Side-chain substitutions in a minibinder against YabP

The target is sporulation protein YabP, from Bacillota.

Target sequence: MVEQAAHSISINGRKQLVLEGVRHVGSFDESEIVLETSMGALILKGEGLHITHLNLETGSFAAEGFFNSVQYVESREKGKGKSLLKRILK

Starting binder sequence: SPRERERRRLEKKARYQKRNLERLAERVREAREAGDFEKARETDHVHRELKPVYERTLREIEALQ

Co-folded model of the target and the binder:
Amino acid sequence: MVEQAAHSISINGRKQLVLEGVRHVGSFDESEIVLETSMGALILKGEGLHITHLNLETGSFAAEGFFNSVQYVESREKGKGKSLLKRILK
Amino acid sequence: SPRERERRRLEKKARYQKRNLERLAERVREAREAGDFEKARETDHVHRELKPVYERTLREIEALQ
């Protein structure tokens, strides 16, 4: 029944970030990583970012760099949330 | 122009993604040479999962042609 880890996030020293419950990597570069999680879309911003661990079957994710912000994007409203996610995932 | 600016943004992103994938491949080789086969397997999996994201970025750039 439950195939994926519950979503969680931990950040150590703003340099190391670990996630569980990741469903999809939408985009990534050195300043921004866009993800889909079981709790919604998630935007990570920072400098010198790179992904160090990723297993979409278990939902585990890790990245390193210097993190400036972690922002969940709410998609409660039909259409609006879908439209926003499409723009982010371009 | 907005279209040209978007193309440049995507091209910069694609260059970063390509370098990241190349670095991951190098890390796999380094881990194998060190006998750390668990690390090599985990790193190779990251490379496999991120490669399609890079290929998508390339298709997005092509679509702006």

All structures and outcomes here come from computational prediction, not measurement, and may not reflect real binding.

1. Lys12Asn shortens a side chain on the binder's first helix that only grazes target Glu30. Predicted binding holds. Asn12 makes no lasting contact with the target, which suggests that the lysine and its charge contribute little. The starting design remains the parent, the design from which the next mutant is made.

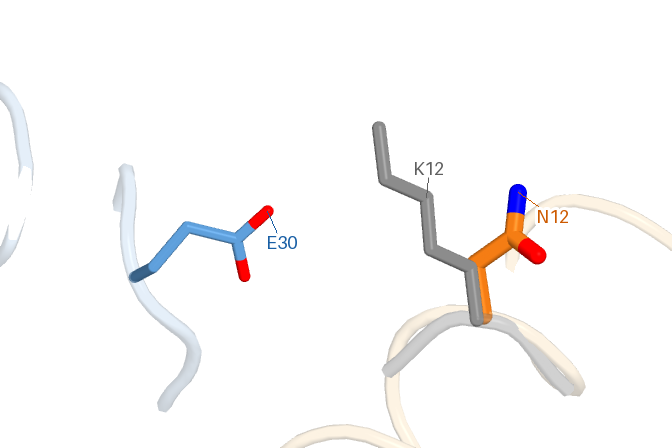
Lys12Asn beside target Glu30, with the old side chain in gray, the new one in orange and the target in blue. These views use one predicted model apiece and draw its polar contacts as dashes; only those that persist from model to model count as bonds in the text.

2. Lys13Met replaces a lysine that hydrogen-bonds to target Ser27 and rests against Asp29. This form is predicted to perform better than the parent. Met13 lies against Ser27 without the hydrogen bond, while on the second helix binder Glu49 gains one to the backbone of target Leu56. A flexible, uncharged chain may suit this strand surface better, though the distant bond could also contribute. This mutant becomes the parent.

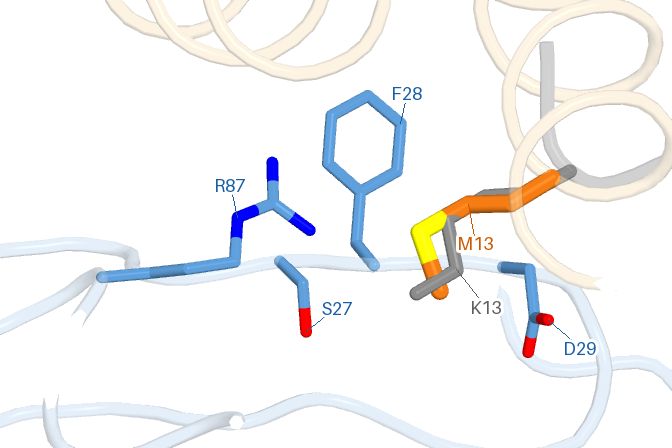
Lys13Met with target Ser27, Phe28, Asp29 and Arg87.

3. Met13Trp puts an indole where the methionine touches target Ser27. With it, the modelled complex appears far less stable than the parent. Trp13 still meets Ser27 and also reaches target Leu84 and Arg87, so the trouble is not a shortage of contact. The rigid ring is probably harder to accommodate than a slender chain, and Met13 stays.

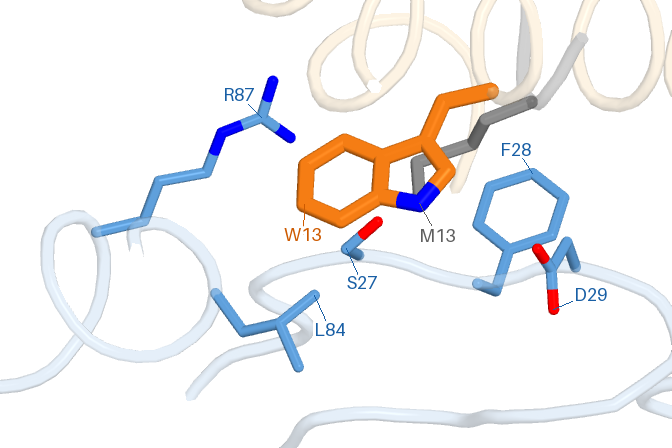
Met13Trp with target Ser27, Asp29, Leu84 and Arg87.

4. Tyr16Phe+Leu50Ser alters both helices. Tyr16 lies across target Phe28, Asp29 and Glu30 and hydrogen-bonds to the backbone of target Leu49, while Leu50 sits against target Phe28, Ile51 and Leu54. Predicted binding worsens sharply. Phe16 keeps the ring contacts but lacks the hydrogen bond, and Ser50 reaches only Phe28. Either the missing hydroxyl or the uncovered hydrophobic patch could be responsible, and neither substitution is kept.

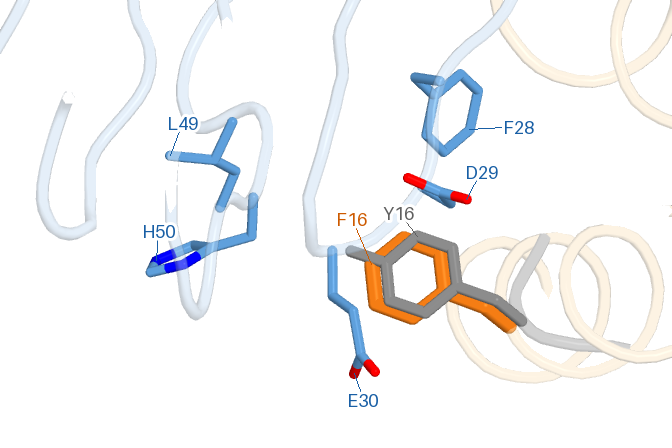
Tyr16Phe with target Phe28, Asp29, Glu30 and Leu49.

5. Gln17Glu changes an amide that touches target Phe28 and hydrogen-bonds to its backbone. The mutant is expected to perform far worse than the parent. Glu17 still touches Phe28, but the bond is gone, and binder Tyr16 loses both its Phe28 contact and its bond to target Leu49. A carboxylate cannot donate a hydrogen bond as the amide can, and that loss seems to unsettle the neighbouring tyrosine. Gln17 stays.

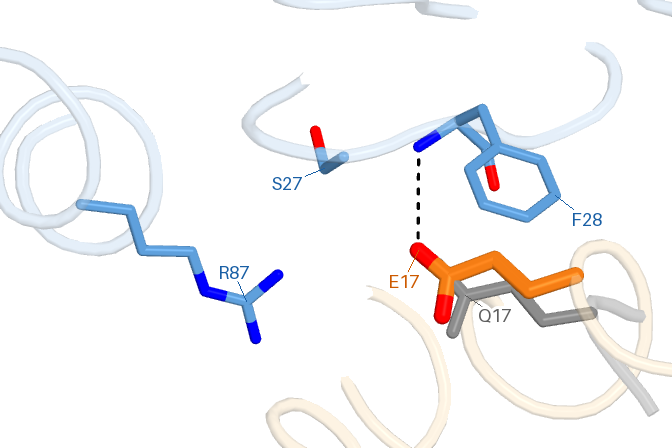
Gln17Glu with target Ser27, Phe28 and Arg87.

6. Val53Leu+Glu60Leu enlarges a valine seated on target Val25 and Phe28 and replaces a glutamate that forms a salt bridge with target Arg87. Carrying both, the computed complex looks much less stable than the parent. Leu53 has the same partners as the valine, while Leu60 has no persistent ones. Binder Glu49 loses its backbone bond, although Met13 picks up target Asp29. Crowding at 53 and the broken salt bridge are both plausible causes, and the parent is unchanged.

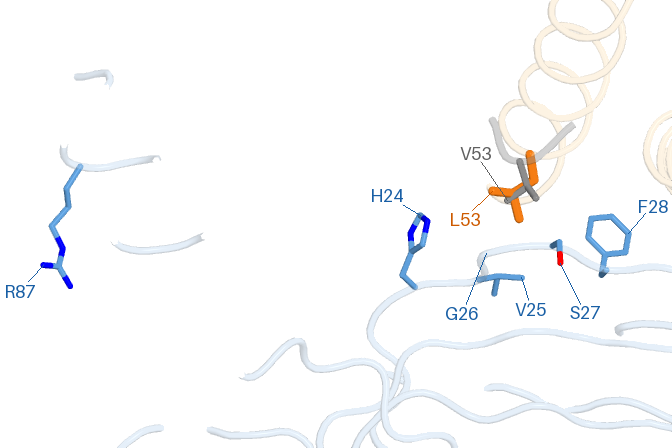
Val53Leu with target Val25, Ser27, Phe28 and Arg87.

7. Glu49Leu replaces the glutamate that lies along target Leu54 and Leu56 and bonds to the Leu56 backbone. The consequence is weaker predicted binding. The new leucine keeps both nonpolar contacts, and binder Met13 gains target Asp29, but the hydrogen bond is lost. Despite its greasy neighbours, this position apparently needs a polar tip, and the substitution is dropped.

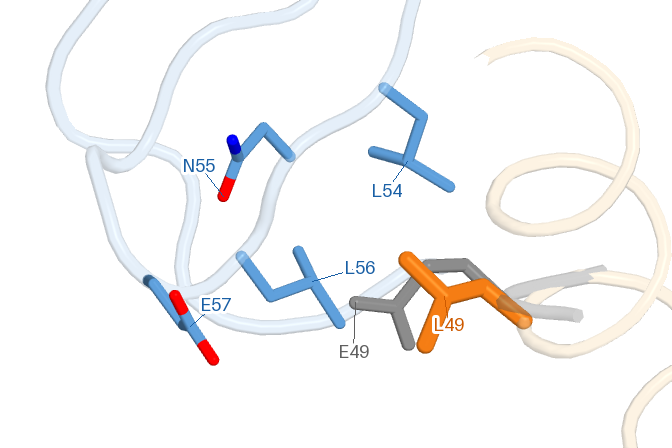
Glu49Leu with target Leu54, Asn55, Leu56 and Glu57.

8. His45Ile swaps an imidazole resting on target Asn55 for a branched aliphatic chain. Against the target, this form is predicted to outperform the parent. Ile45 touches the same asparagine, so the contacts do not explain the gain; a snugger nonpolar fit is one possibility. The parent now carries Met13 and Ile45.

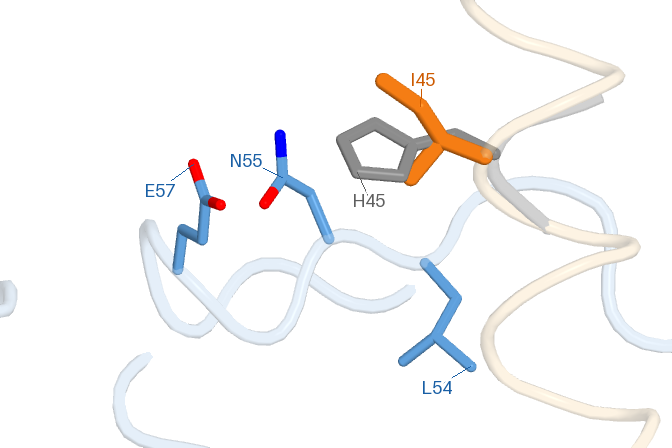
His45Ile with target Leu54, Asn55 and Glu57.

9. Leu50Trp+Val53Leu enlarges neighbouring residues on the second helix. Leu50 contacts target Phe28, Ile51 and Leu54, and Val53 contacts target Val25, Ser27 and Phe28. The modelled complex appears far less stable than the parent. The binder can no longer be placed reliably, so there are no new contacts to read. The added bulk probably keeps the helix from seating, and neither change is carried forward.

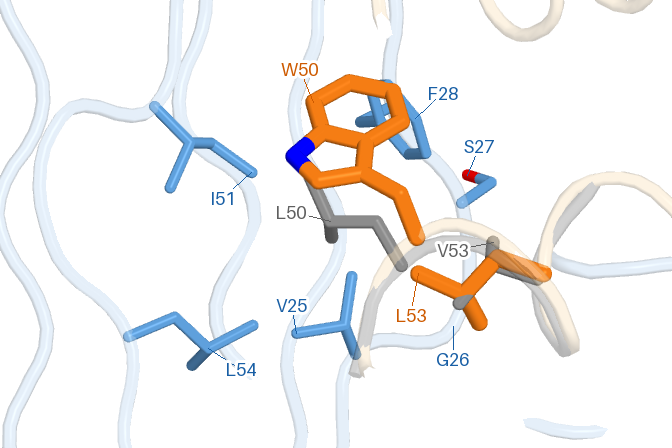
Leu50Trp+Val53Leu laid onto the parent's pose, with target Val25, Phe28, Ile51 and Leu54.

10. Glu49Leu now comes in the Ile45 background, where the glutamate still touches target Leu54 and Leu56 and bonds to the latter's backbone. Predicted binding falls steeply. The leucine again keeps the side-chain contacts without the bond, but here binder Ile45 also loses target Asn55, and binder Leu50 loses target Leu54. The bond may help hold this whole stretch of helix against the target. The parent stands.

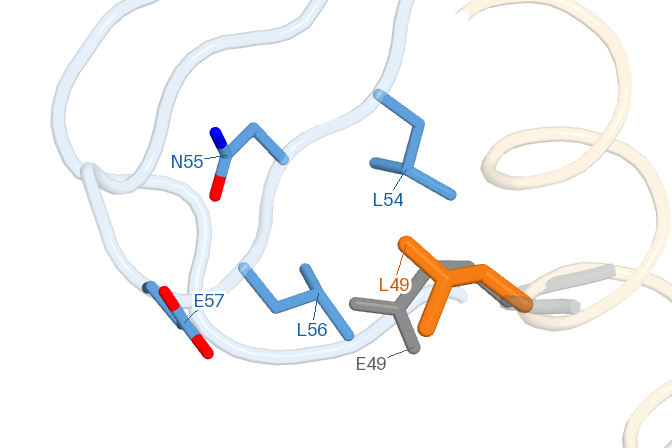
Glu49Leu with target residues Leu54 through Glu57.

11. Arg9Gln+Leu50Trp changes an arginine with no regular partner on the target, along with the leucine that meets target Phe28, Ile51 and Leu54. The pair is computed to perform far worse than the parent and is set aside. No dependable binding mode emerges. Tryptophan at 50 is the likelier cause, since mutant 9 shares it and behaves alike, but neither mutant isolates it.

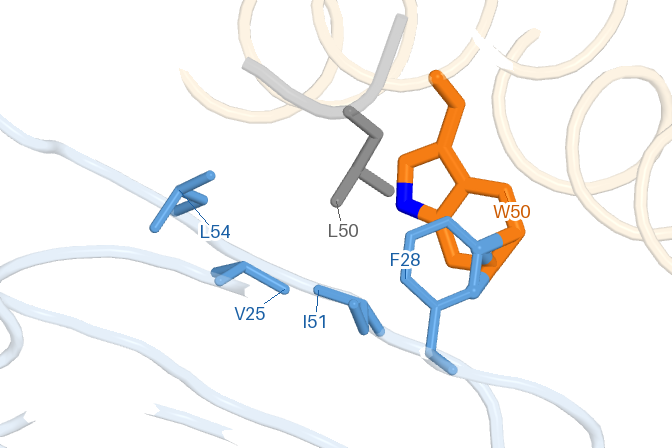
Leu50Trp with target Val25, Phe28, Ile51 and Leu54.

12. Val53Leu, on its own, adds a carbon to the side chain lying against target Val25, Ser27 and Phe28. With this substitution, the predicted complex is much less stable than the parent. Leu53 retains Val25 and Phe28 but loses Ser27. The site seems sized for a short, β-branched residue, and this change could by itself account for much of the loss in mutants 6 and 9. Val53 stays.

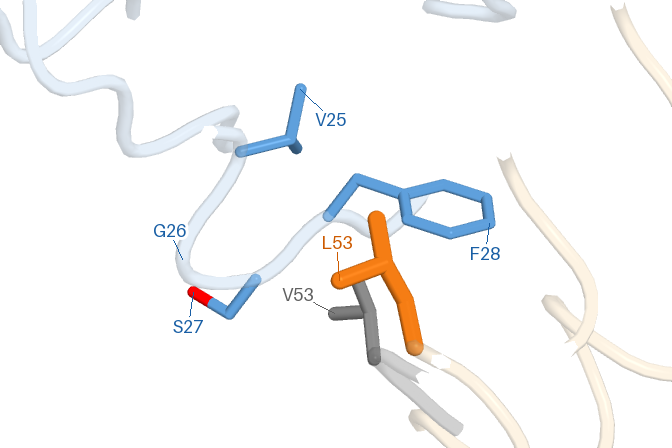
Val53Leu with target Val25, Gly26, Ser27 and Phe28.

13. Glu6Tyr+Val46Trp introduces aromatics in place of a glutamate with no stable target contact and a valine that touches target His53 and Leu54. Binding is predicted to worsen. Tyr6 reaches target Leu89, Trp46 spreads from target Ile51 to Leu54, and the binder shifts, so that target Asn55 meets binder Glu49 instead of Ile45. The wider contact may come at the cost of the original seating, though the two rings cannot be judged separately. Neither is kept.

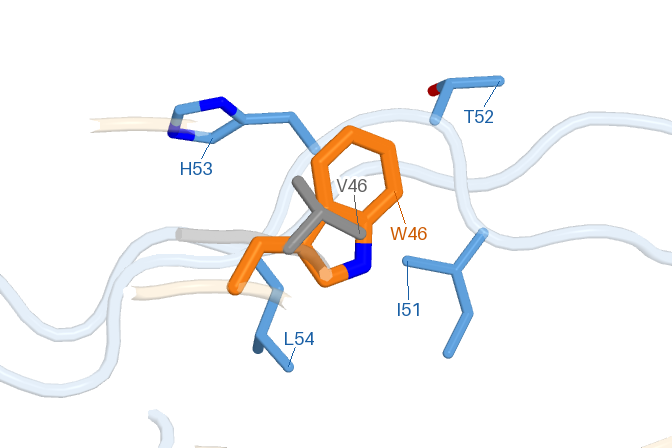
Val46Trp with target Ile51, Thr52, His53 and Leu54.

14. Asn20Ala+Glu49Gln trims an asparagine that touches target Phe28 and neutralizes the glutamate lying by target Leu54 and bonded to the Leu56 backbone. This form is expected to bind better than the parent. Ala20 only brushes Phe28, while Gln49 keeps the glutamate's contacts and hydrogen bond and adds target Asn55. The amide may offer the same bond without the cost of burying a charge, and the alanine may give Phe28 room, but the credit cannot be divided. Both join the parent.

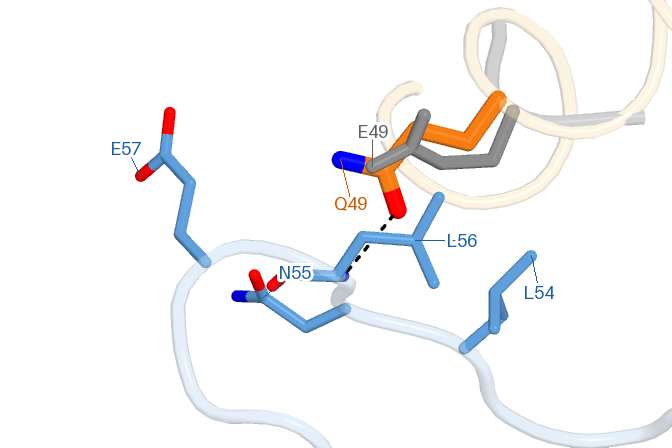
Glu49Gln with target Leu54, Asn55, Leu56 and Glu57.

15. Gln17Lys+Ile45Thr replaces the glutamine bonded to the backbone of target Phe28 and the isoleucine on target Asn55. Carrying these, the modelled complex appears far less stable than the parent. Lys17 still touches Phe28 but bonds to target Ser27 instead, and Thr45 leaves Asn55 and just skims target Leu54. Binder Met13 loses target Asp29, while binder Arg56 gains a bond to the backbone of target Gly26. The new bonds apparently do not make up for the losses, to which either substitution may contribute. The parent is retained.

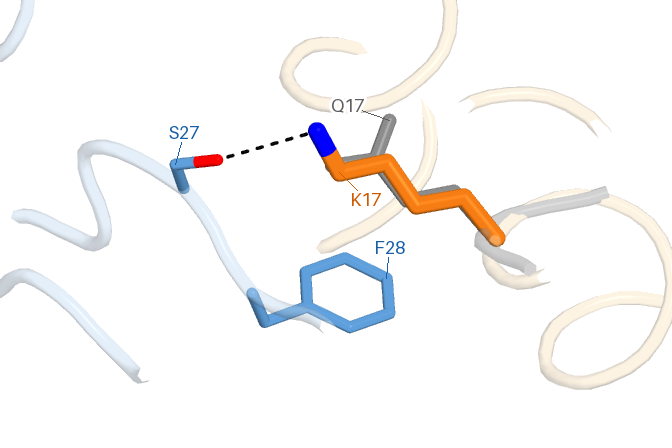
Gln17Lys with target Ser27 and Phe28.

16. Ala20Leu adds bulk where the alanine scarcely reaches target Phe28. The effect is a decline in predicted binding. Leu20 makes fuller contact with the phenylalanine, as the original asparagine does, yet the design is poorer for it. With several binder side chains already around Phe28, another large one may crowd it. Ala20 stays.

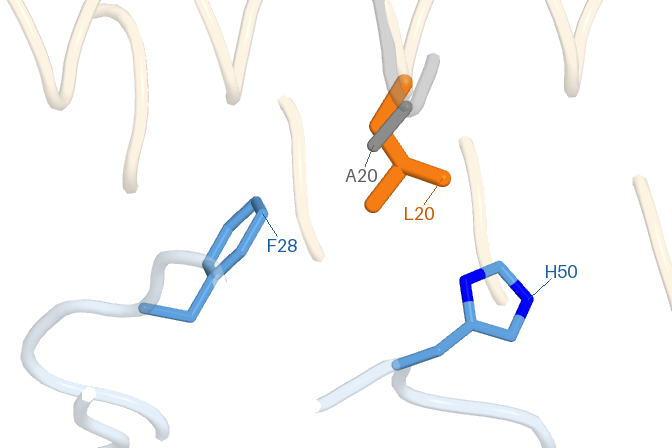
Ala20Leu with target Phe28 and His50.

17. Gln17Leu puts a nonpolar chain of similar size in place of the amide that touches target Phe28 and bonds to its backbone. This form is predicted to perform far worse than the parent, and its position on the target becomes uncertain. Together with the glutamate and lysine mutants, this suggests that position 17 depends on that particular backbone hydrogen bond. Gln17 is kept.

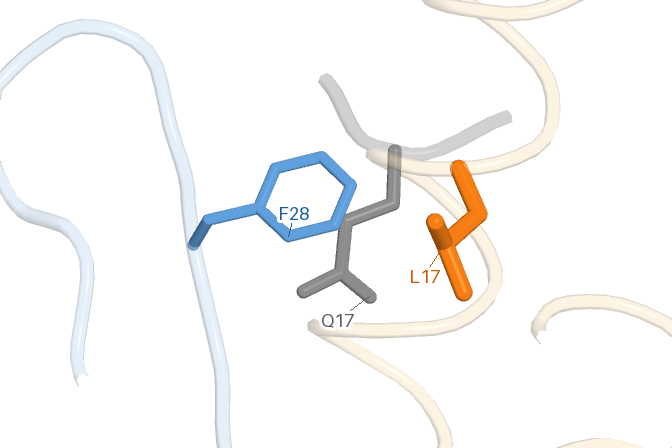
Gln17Leu with target Phe28.

The best design overall is mutant 14, which carries Lys13Met+Asn20Ala+His45Ile+Glu49Gln. Its interface is modelled with confidence, and it is predicted to bind far better than the starting design.

Final binder sequence: SPRERERRRLEKMARYQKRALERLAERVREAREAGDFEKARETDIVHRQLKPVYERTLREIEALQ

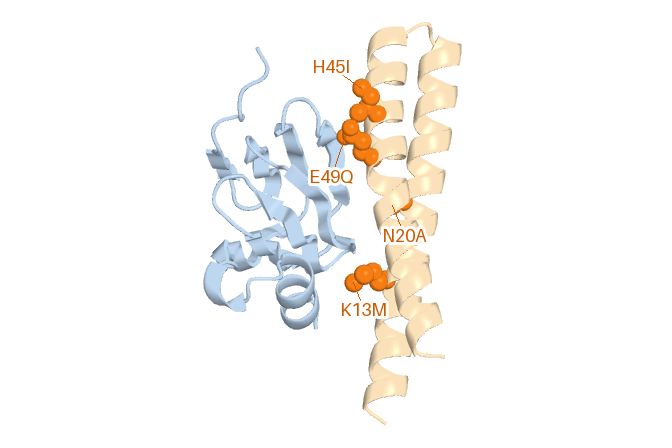
The whole final complex, with the target in pale blue, the binder in pale orange and the side chains that differ from the start as orange spheres.

The predictions favor a binder that covers the hydrophobic strand surface of target Val25, Phe28, Ile51 and Leu54 with modestly sized aliphatic side chains: valine at 46, leucine at 50 and valine at 53. Around that patch they favor hydrogen bonds to the target's main chain, from binder Tyr16 to target Leu49, binder Gln17 to target Phe28, and binder Gln49 to target Leu56. The case is clearest for Gln17, Val53 and a polar tip at 49, each tested by single substitution; positions 16, 46 and 50 change only in pairs.

At the rim, the preferred binder residues are a flexible methionine at 13, isoleucine at 45 and a small side chain at 20, while position 12 accepts lysine or asparagine. The changes to avoid are those that remove a backbone hydrogen bond, and those that add bulk at 13, 20, 53 and probably 46 and 50. On this surface, a larger side chain can touch more of the target and still weaken predicted binding.